# Nanobody variants against a Thermofilum PD-(D/E)XK endonuclease-like protein

The target was a PD-(D/E)XK endonuclease-like domain-containing protein from Thermofilum, possibly a single domain of it. The site combined the face of an N-terminal helix, an adjoining hydrophobic patch of strand residues, and nearby loops bearing acidic side chains.

Target sequence: MREYRLLSRALARFERALVSGEPRVAVTRVSSRLAPGRGLGREHGLEYHSRLWGDLDWVLELEEAWTPLPLAWRFRFGWLVGVADLVRFVKARPVAVYEVKSYDTVKRAERVQAALYGLLVELNFATKPSVRLKTPSGEVEVKDWEALALDALRAT

Starting nanobody: EVQLVESGGGLVQPGGSLTLSCAASGFGYLMLFMAWYRQAPGKKRELVAGIFTDGETKYMDSVKGRFTISRDNAKNSVYLQMNSLRAEDTAVYYCATILVRGRSYYQVWGQGTLVTVSS

Computed backbone of the complex, before any changes:
């Protein structure tokens, strides 16, 4: 099944990025470097119905699934790596990437971070997700995410 | 708290076989690359065999054809089948994995299990 192969390959890229000994840079380091940001890794307390027990087969089995997602891609500078905060899958396709915030204000670093995860999803799954910030009061779409991500990587 | 627990080590004669097992305890995490390392006295810890989530394996040269790594995701377990054992395989064997929990990832090690290959 094509979707299973894409998900398996995405996870394998993340594994290889971590064990290869090649240079790597975290998504959060790239996004922080371009704009003032706060370490907001603990900025939400949402409980997600995700099973993270040695496989993600449930993502392929459900009509709709939400999960953090390990992602990596090899660029000329080395590996870009990170764990996307939340990815929405519909019929095993990643349709949206969310950066989840505990505050309604949107910072440039957070927009860049979400954009970089959008790019990683696009590269791993050959599909363009919507890229959004999820705040207490709603969602904010990052419409220019492809350009934003590419600009961030050129500075790397 | 996540713990990796190895079992299956022991004393075996040259040419014999052992199966090492490693099981993860706990809940709410994803185990990615799973591996066996070994450390003989006076030597550096070295990768023996590894298995990725896509099923690709890697082996150190001296064990290729003799050792087989496998994983059982339903049991959160990894196994090392060791055949045609030699004295130079004597070492403490460690299970290791890359663990993802929420948005964090890190490498976790077991306590080790001793394998002695001796006449």
């Amino acid at each position: 099944m094509r979707e299973y192969r894409l998900l398996s390959r995405a996870l394998a890229r993340f594994e290889r990025a971590l064990v290869s000994g090649e240079p790597r840079v975290a998504v959060t380091r790239v996004s922080s470097r371009l704009a003032p940001g706060r370490g907001l890794g603990r900025e939400h307390g949402l409980e997600y119905h995700s099973r993270l027990w040695g496989d993600l087969d449930w993502v392929l089995e459900l009509e709709e699934a939400w999960t953090p997602l390990p992602l990596a891609w090899r660029f000329r500078f080395g590996w870009l790596v990170g764990v996307a905060d939340l990815v929405r899958f519909v019929k095993a396709r990643p349709v949206a990437v969310y950066e989840v915030k505990s505050y309604d204000t949107v910072k440039r670093a957070e927009r860049v971070q979400a954009a970089l995860y959008g790019l990683l999803v696009e590269l791993n799954f050959a599909t363009k997700p919507s890229v959004r910030l999820k705040t207490p009061s709603g969602e904010v779409e990052v419409k220019d995410w492809e350009a934003l991500a590419l600009d961030a990587l050129r500075a790397t | 708290e996540v713990q990796l627990v190895e079992s299956g080590g022991g004393l075996v004669q040259p040419g014999g076989s052992l199966t090492l097992s490693c099981a993860a305890s706990g809940f709410g995490y994803l185990m990615l690359f799973m591996a066996w390392y070994r450390q003989a006295p006076g030597k550096k810890r070295e990768l023996v065999a590894g298995i990725f989530t896509d099923g690709e394996t890697k082996y150190m040269d001296s064990v290729k054809g003799r050792f087989t790594i496998s994983r059982d995701n339903a049991k959160n377990s990894v196994y090392l089948q060791m055949n045609s054992l030699r004295a130079e395989d004597t070492a403490v064997y460690y299970c290791a994995t890359i663990l993802v929990r929420g948005r964090s990832y890190y490498q976790v090690w077991g306590q080790g299990t001793l394998v002695t290959v001796s006449s």

Numbering runs sequentially along each chain and follows no antibody scheme. All structures and outcomes were computed, and none was measured experimentally.

In the starting model, CDR1 and CDR2 lay along the target helix around Glu15, Arg16 and Val19. CDR3 covered the target's Phe14, Leu18, Pro70 and Val83 and reached out to its Asp85.

## Trial 1: R103Y

R103Y was predicted to be very harmful relative to the start. In CDR3, Arg103 had rested against the target's Asp85 and formed a salt bridge with it. With tyrosine there, the nanobody could not be placed reliably, perhaps because a rigid, neutral ring is a poor partner for a carboxylate. The start remained the running best.

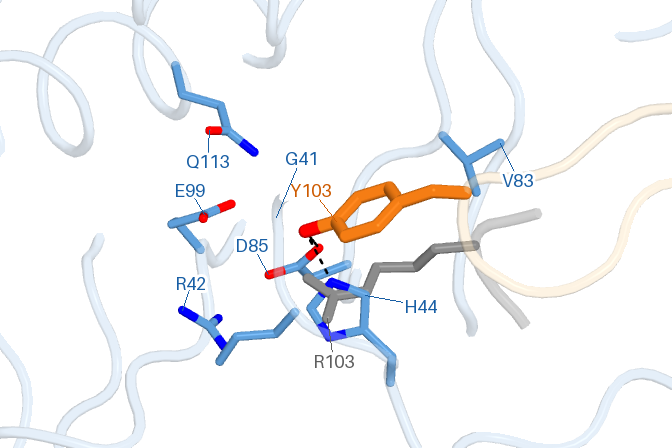
R103Y near the target's Val83, Asp85 and Glu99, with the old side chain in gray, the new one in orange and target residues in blue. Dashes in these pictures mark polar contacts in a single prediction; only those that persist from model to model count as bonds in the text.

## Trial 2: T53S

With T53S, the modelled interface improved greatly. Thr53 in CDR2 had pressed against the target's Glu15 and hydrogen-bonded to it through both backbone and side chain. Serine kept that bonding and packed against the target's Leu11 instead. Losing the methyl group may have let the hydroxyl sit more comfortably against the helix. T53S was carried forward, and in this new running best the binder's Arg103 also reached the target's Glu99 and the backbone of its Val83.

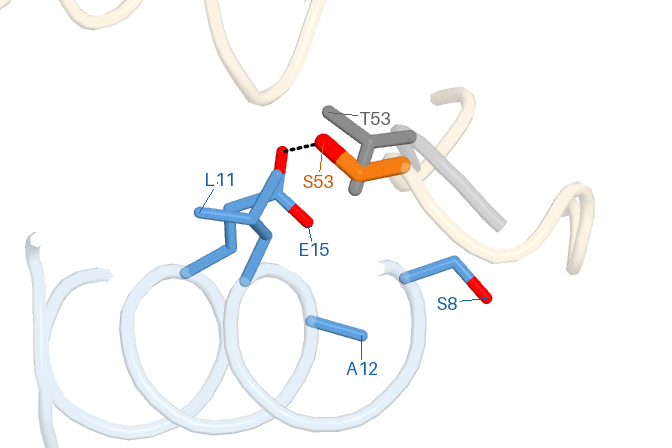
T53S beside the target's Ser8, Leu11, Ala12 and Glu15.

## Trial 3: F33P + F52Y

The F33P + F52Y variant was expected to be a much weaker binder than the running best. Phe33 in CDR1 had covered the target's Glu15 and Val19 and made a backbone hydrogen bond to Glu15. Proline, which has no amide hydrogen, lost that bond and the Val19 contact, whereas Tyr52 in CDR2 kept the same partners as Phe52. Proline was thus the likelier cause, though it was not tested alone. New links from the binder's Arg101 and Arg103 to the target's Glu47 and Tyr117, respectively, did not compensate.

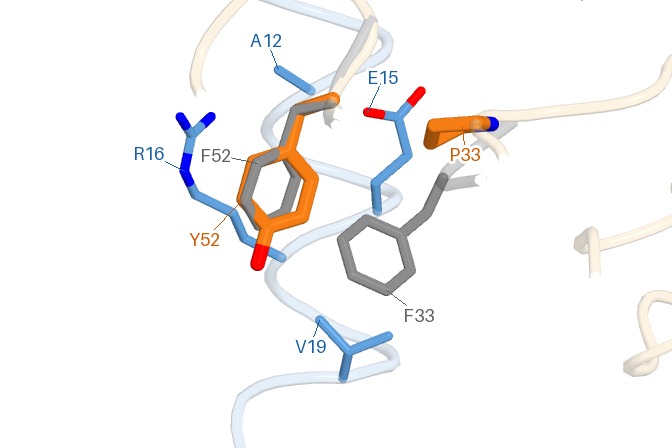
F33P + F52Y with the target's Glu15, Arg16 and Val19.

## Trial 4: F27M + F33H + R103F + Y105R

F27M + F33H + R103F + Y105R made the modelled interface deteriorate sharply. In CDR1, Phe27 had lain against the target's Trp53 and Phe33 against its helix, while Tyr105 in CDR3 had covered the target's Phe14, Leu18 and Val83. No dependable pose emerged for the variant. Removing a positive charge from an acidic region and adding one at a hydrophobic patch probably suited neither, but the changes could not be judged separately.

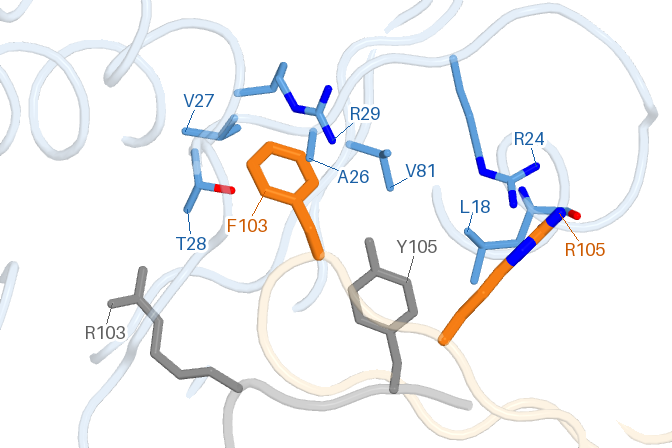
R103F + Y105R laid onto the earlier design's pose, with the target's Leu18, Arg24, Arg29 and Val81.

## Trial 5: Y29H + F33V + G102E + R103Q

Together, Y29H + F33V + G102E + R103Q were predicted to be very harmful. In CDR1, His29 lost the main-chain hydrogen bond that tyrosine had made with the target's Gly54, and Val33 held on to the target's Glu15 but fell short of Val19. In CDR3, Glu102 met the target's Leu46, where glycine had only skimmed the surface. Gln103 bonded to the backbone of the target's Asp85, but the salt bridges were gone. These losses apparently outweighed the new contacts.

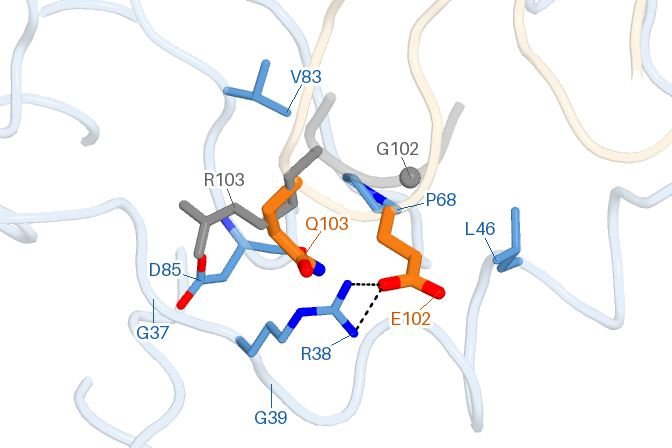
G102E + R103Q among the target's Leu46, Pro68, Val83 and Asp85.

## Trial 6: L32H + F33K + F52W + D54L

L32H + F33K + F52W + D54L was expected to give a far weaker binder. All the original residues had faced the target helix: Leu32 at its Phe14 and Glu15, Phe33 and Phe52 around its Glu15 and Val19, and Asp54 in a salt bridge with its Arg16. The variant's placement was too uncertain to interpret. Plausibly, polar groups in CDR1 and a lost charge in CDR2 spoiled the match to the helix.

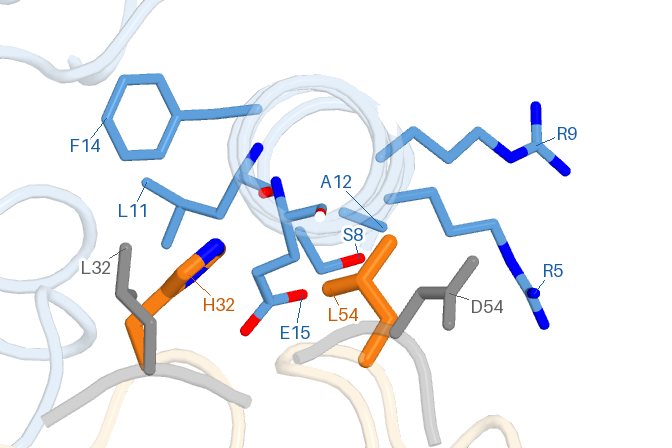
L32H + D54L laid onto the earlier design's pose, beside the target's Ser8, Ala12, Phe14 and Glu15.

## Trial 7: V100I + R103K

The modelled interface deteriorated severely with V100I + R103K. Val100 in CDR3 had sat against the target's Pro70 and Val83, close to where the binder's Arg103 met the acidic residues. Both changes were conservative, yet no convincing complex formed. Isoleucine adds bulk and lysine lacks arginine's broad array of hydrogen-bond donors, so either could have mattered.

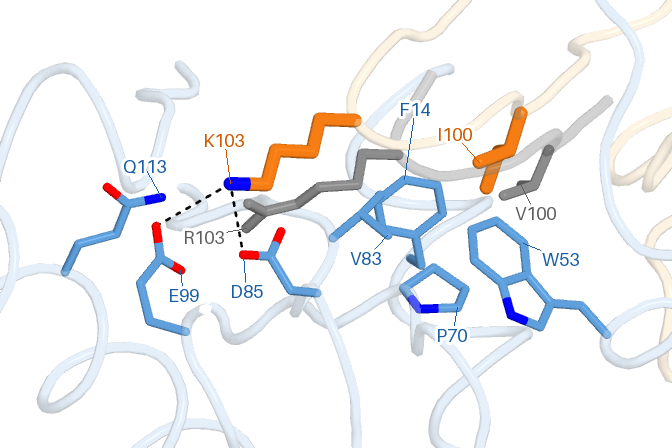
V100I + R103K with the target's Pro70, Val83, Asp85 and Glu99.

## Trial 8: L30I + M31I + S53T + R103K

L30I + M31I + S53T + R103K was predicted to be strongly harmful. Leu30 in CDR1 had spanned the target's Asp55, Leu56 and Pro70, whereas isoleucine reached only Leu56, although neighbouring Ile31 picked up the target's Trp53. Lys103 preserved the salt bridges but lost the hydrogen bond to the target's Val83 backbone. S53T undid the favorable change of trial 2 and may explain much of the decline, so lysine could not be singled out.

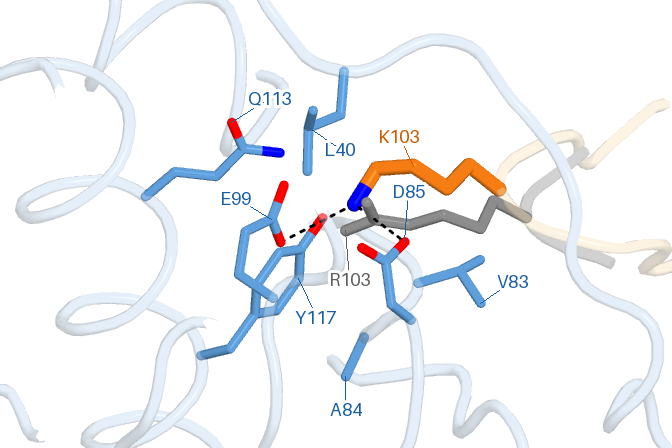
R103K near the target's Val83, Asp85, Glu99 and Tyr117.

## Trial 9: Y105F

The Y105F variant was expected to be a much weaker binder. Tyr105 in CDR3 had nestled among the target's Phe14, Leu18 and Val83, and removing just its hydroxyl left the nanobody without a well-defined pose. The contacts did not explain this, since no hydrogen bond had been seen for that hydroxyl.

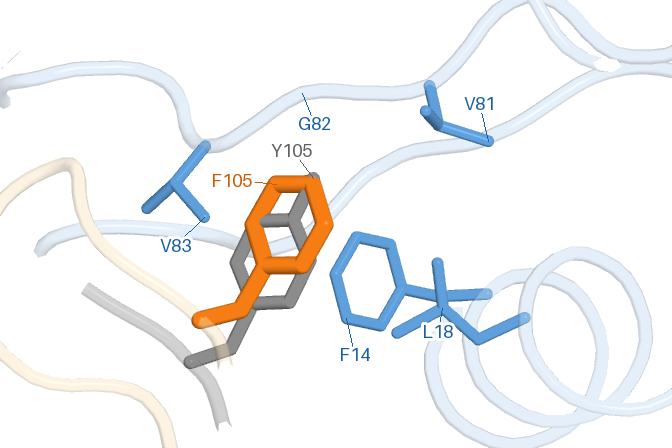
Y105F beside the target's Phe14, Leu18 and Val83.

## Trial 10: L32H + D54Y + I98G + Y105L

With L32H + D54Y + I98G + Y105L, the modelled interface deteriorated greatly. The original residues had all touched the target's N-terminal helix, with Ile98 of CDR3 resting on its Leu18. The variant docked differently: His32 met the target's Asp85 and Val100, and Tyr54 the target's Val100, Ser102 and Pro136. Leu105 lay on the target's Trp53, Pro68 and Val83, while Gly98 made almost no contact. Losing so much helix-facing chemistry at once probably dislodged the original pose.

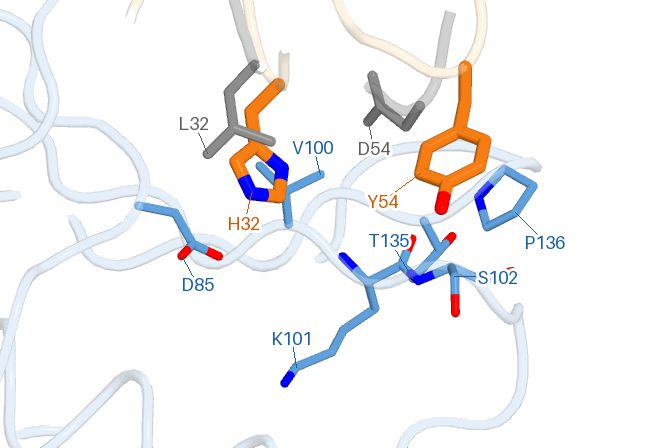
L32H + D54Y with the old binder laid onto the new pose, near the target's Asp85, Val100, Ser102 and Pro136.

## Trial 11: R103Y

R103Y, now made alongside Ser53, was again predicted to be very harmful. Here arginine had paired with the target's Asp85 and Glu99 and bonded to its Val83 backbone. Tyrosine once more yielded no trustworthy placement, suggesting that the altered CDR2 could not make up for this loss in CDR3.

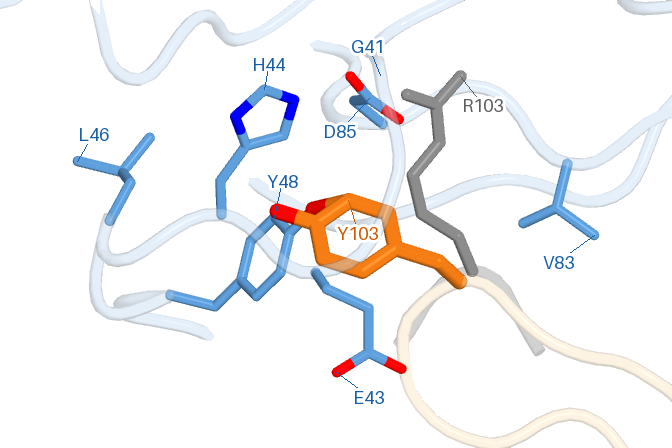
R103Y with the target's His44, Tyr48, Val83 and Asp85.

## Trial 12: Y29R + F52W

Y29R + F52W was expected to produce a far weaker binder. Tyr29 had bonded backbone to backbone with the target's Gly54, and Phe52 had lain across its Glu15, Arg16 and Val19. The variant could not be positioned with any certainty. Tryptophan may be too large for that spot on the helix, but here, as in trial 6, it came with other changes. The T53S design remained the running best.

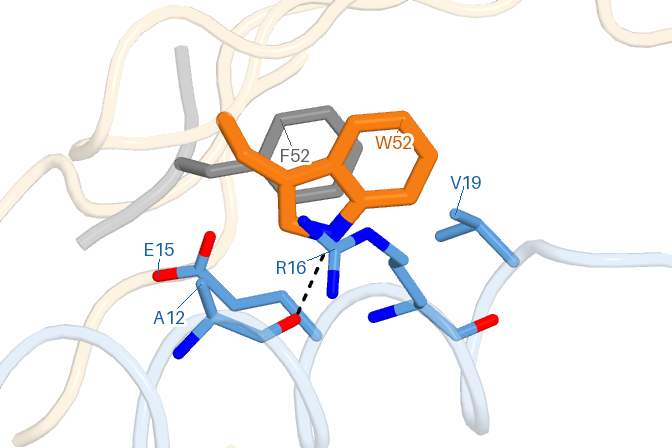
F52W against the target's Ala12, Glu15, Arg16 and Val19.

## Trial 13: M31I + F52Y + S104D + Q107R

M31I + F52Y + S104D + Q107R was predicted to be helpful. Met31 in CDR1 had only grazed the target's Gly54, whereas isoleucine settled against its Trp53. Tyr52 retained phenylalanine's helix contacts. In CDR3, positions 104 and 107 had lacked steady partners, and now Asp104 brushed the target's Gly39 and Leu40, and Arg107 its Leu18 and Val19. The hydrophobic contact with Trp53 was the clearest gain, but no change was isolated. All four passed into the new running best.

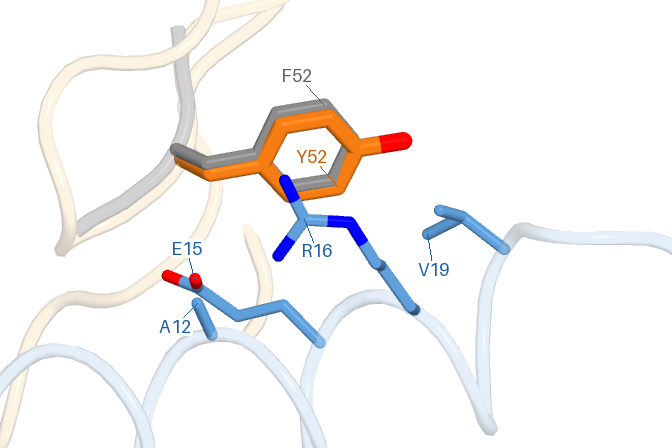
F52Y beside the target's Ala12, Glu15, Arg16 and Val19.

## Trial 14: S53H + I98F + R101F + G102V

S53H + I98F + R101F + G102V caused a large deterioration of the modelled interface. Ser53 had hydrogen-bonded to the target's Glu15 and Ile98 had leaned on its Leu18, while the binder's Arg101 and Gly102 had made little or no contact. No reliable pose was found. Crowding by rings at positions 53 and 98 was one possible cause, and lost flexibility at Gly102 another.

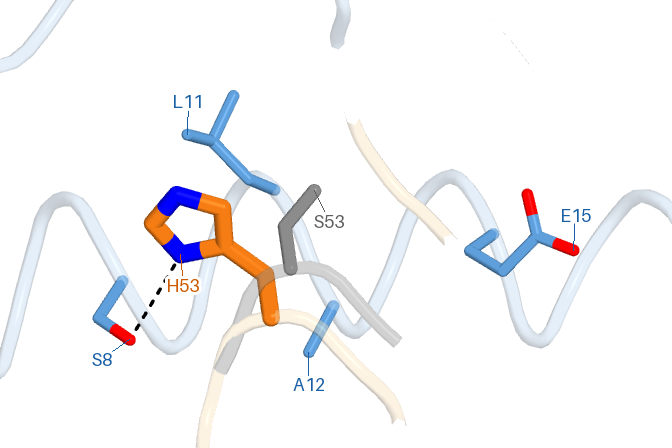
S53H with the target's Ser8, Leu11, Ala12 and Glu15.

## Trial 15: R103M

The R103M variant was expected to be a weaker binder than the running best. Methionine still lay against the target's Asp85 but gave up the salt bridges and the bond to its Val83 backbone. Elsewhere, the binder's Ile31 lost touch with the target's Trp53. The penalty was milder than tyrosine's in earlier backgrounds, suggesting that a flexible chain could replace arginine's packing, though not its polar interactions. Arg103 was retained.

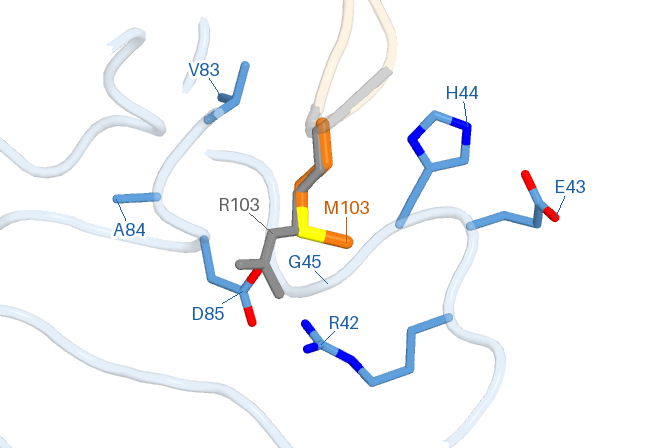
R103M near the target's Val83, Ala84 and Asp85.

## Trial 16: Y52F + R107F

With Y52F + R107F, the modelled interface improved, and both changes were kept. Position 52 returned to phenylalanine and still covered the target's Glu15, Arg16 and Val19. Phe107 packed against the target's Val19, which arginine had only brushed. A nonpolar ring meeting a nonpolar side chain was a reasonable explanation, although removing the hydroxyl at position 52 may also have contributed.

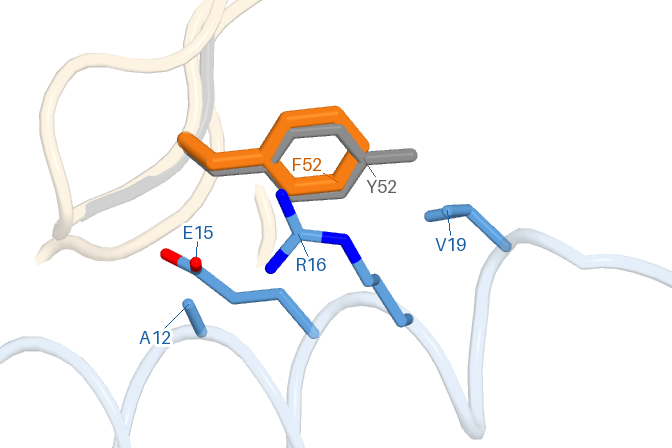
Y52F against the target's Ala12, Glu15, Arg16 and Val19.

## The overall best: M31I + T53S + S104D + Q107F

The design from trial 16 was the overall best. Its interface was modelled with confidence, and it was expected to be a much stronger binder than the start.

Final sequence: EVQLVESGGGLVQPGGSLTLSCAASGFGYLILFMAWYRQAPGKKRELVAGIFSDGETKYMDSVKGRFTISRDNAKNSVYLQMNSLRAEDTAVYYCATILVRGRDYYFVWGQGTLVTVSS

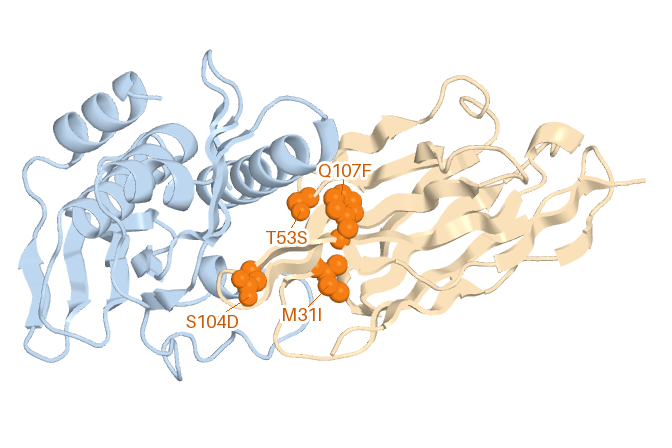
The whole final complex, with the target in pale blue, the binder in pale orange and the side chains that differ from the start as orange spheres.

## What this target wants from a binder

Along the target helix, the predictions favored a small hydroxyl side chain at binder position 53, with serine well ahead of threonine as a partner for the target's Glu15. Around it, the better designs kept Leu32, Phe33 and a phenylalanine or tyrosine at 52 for packing, plus acidic Asp54 and Glu56 facing the target's Arg16.

Over the hydrophobic patch, they favored keeping the binder's Leu30, Ile98, Val100 and Tyr105, where even phenylalanine was a poor substitute for the tyrosine. At the target's Asp85 and Glu99, they favored Arg103, which combined reach, charge and hydrogen bonding. The binder's Ile31, Asp104 and Phe107 were supported only as parts of combinations.

The predictions argued against neutral, and especially aromatic, residues at binder position 103. More tentatively, because these changes came in groups, they also argued against lysine there, replacing Phe33 or Asp54, and adding bulk at 52 with tryptophan or at 53 with histidine.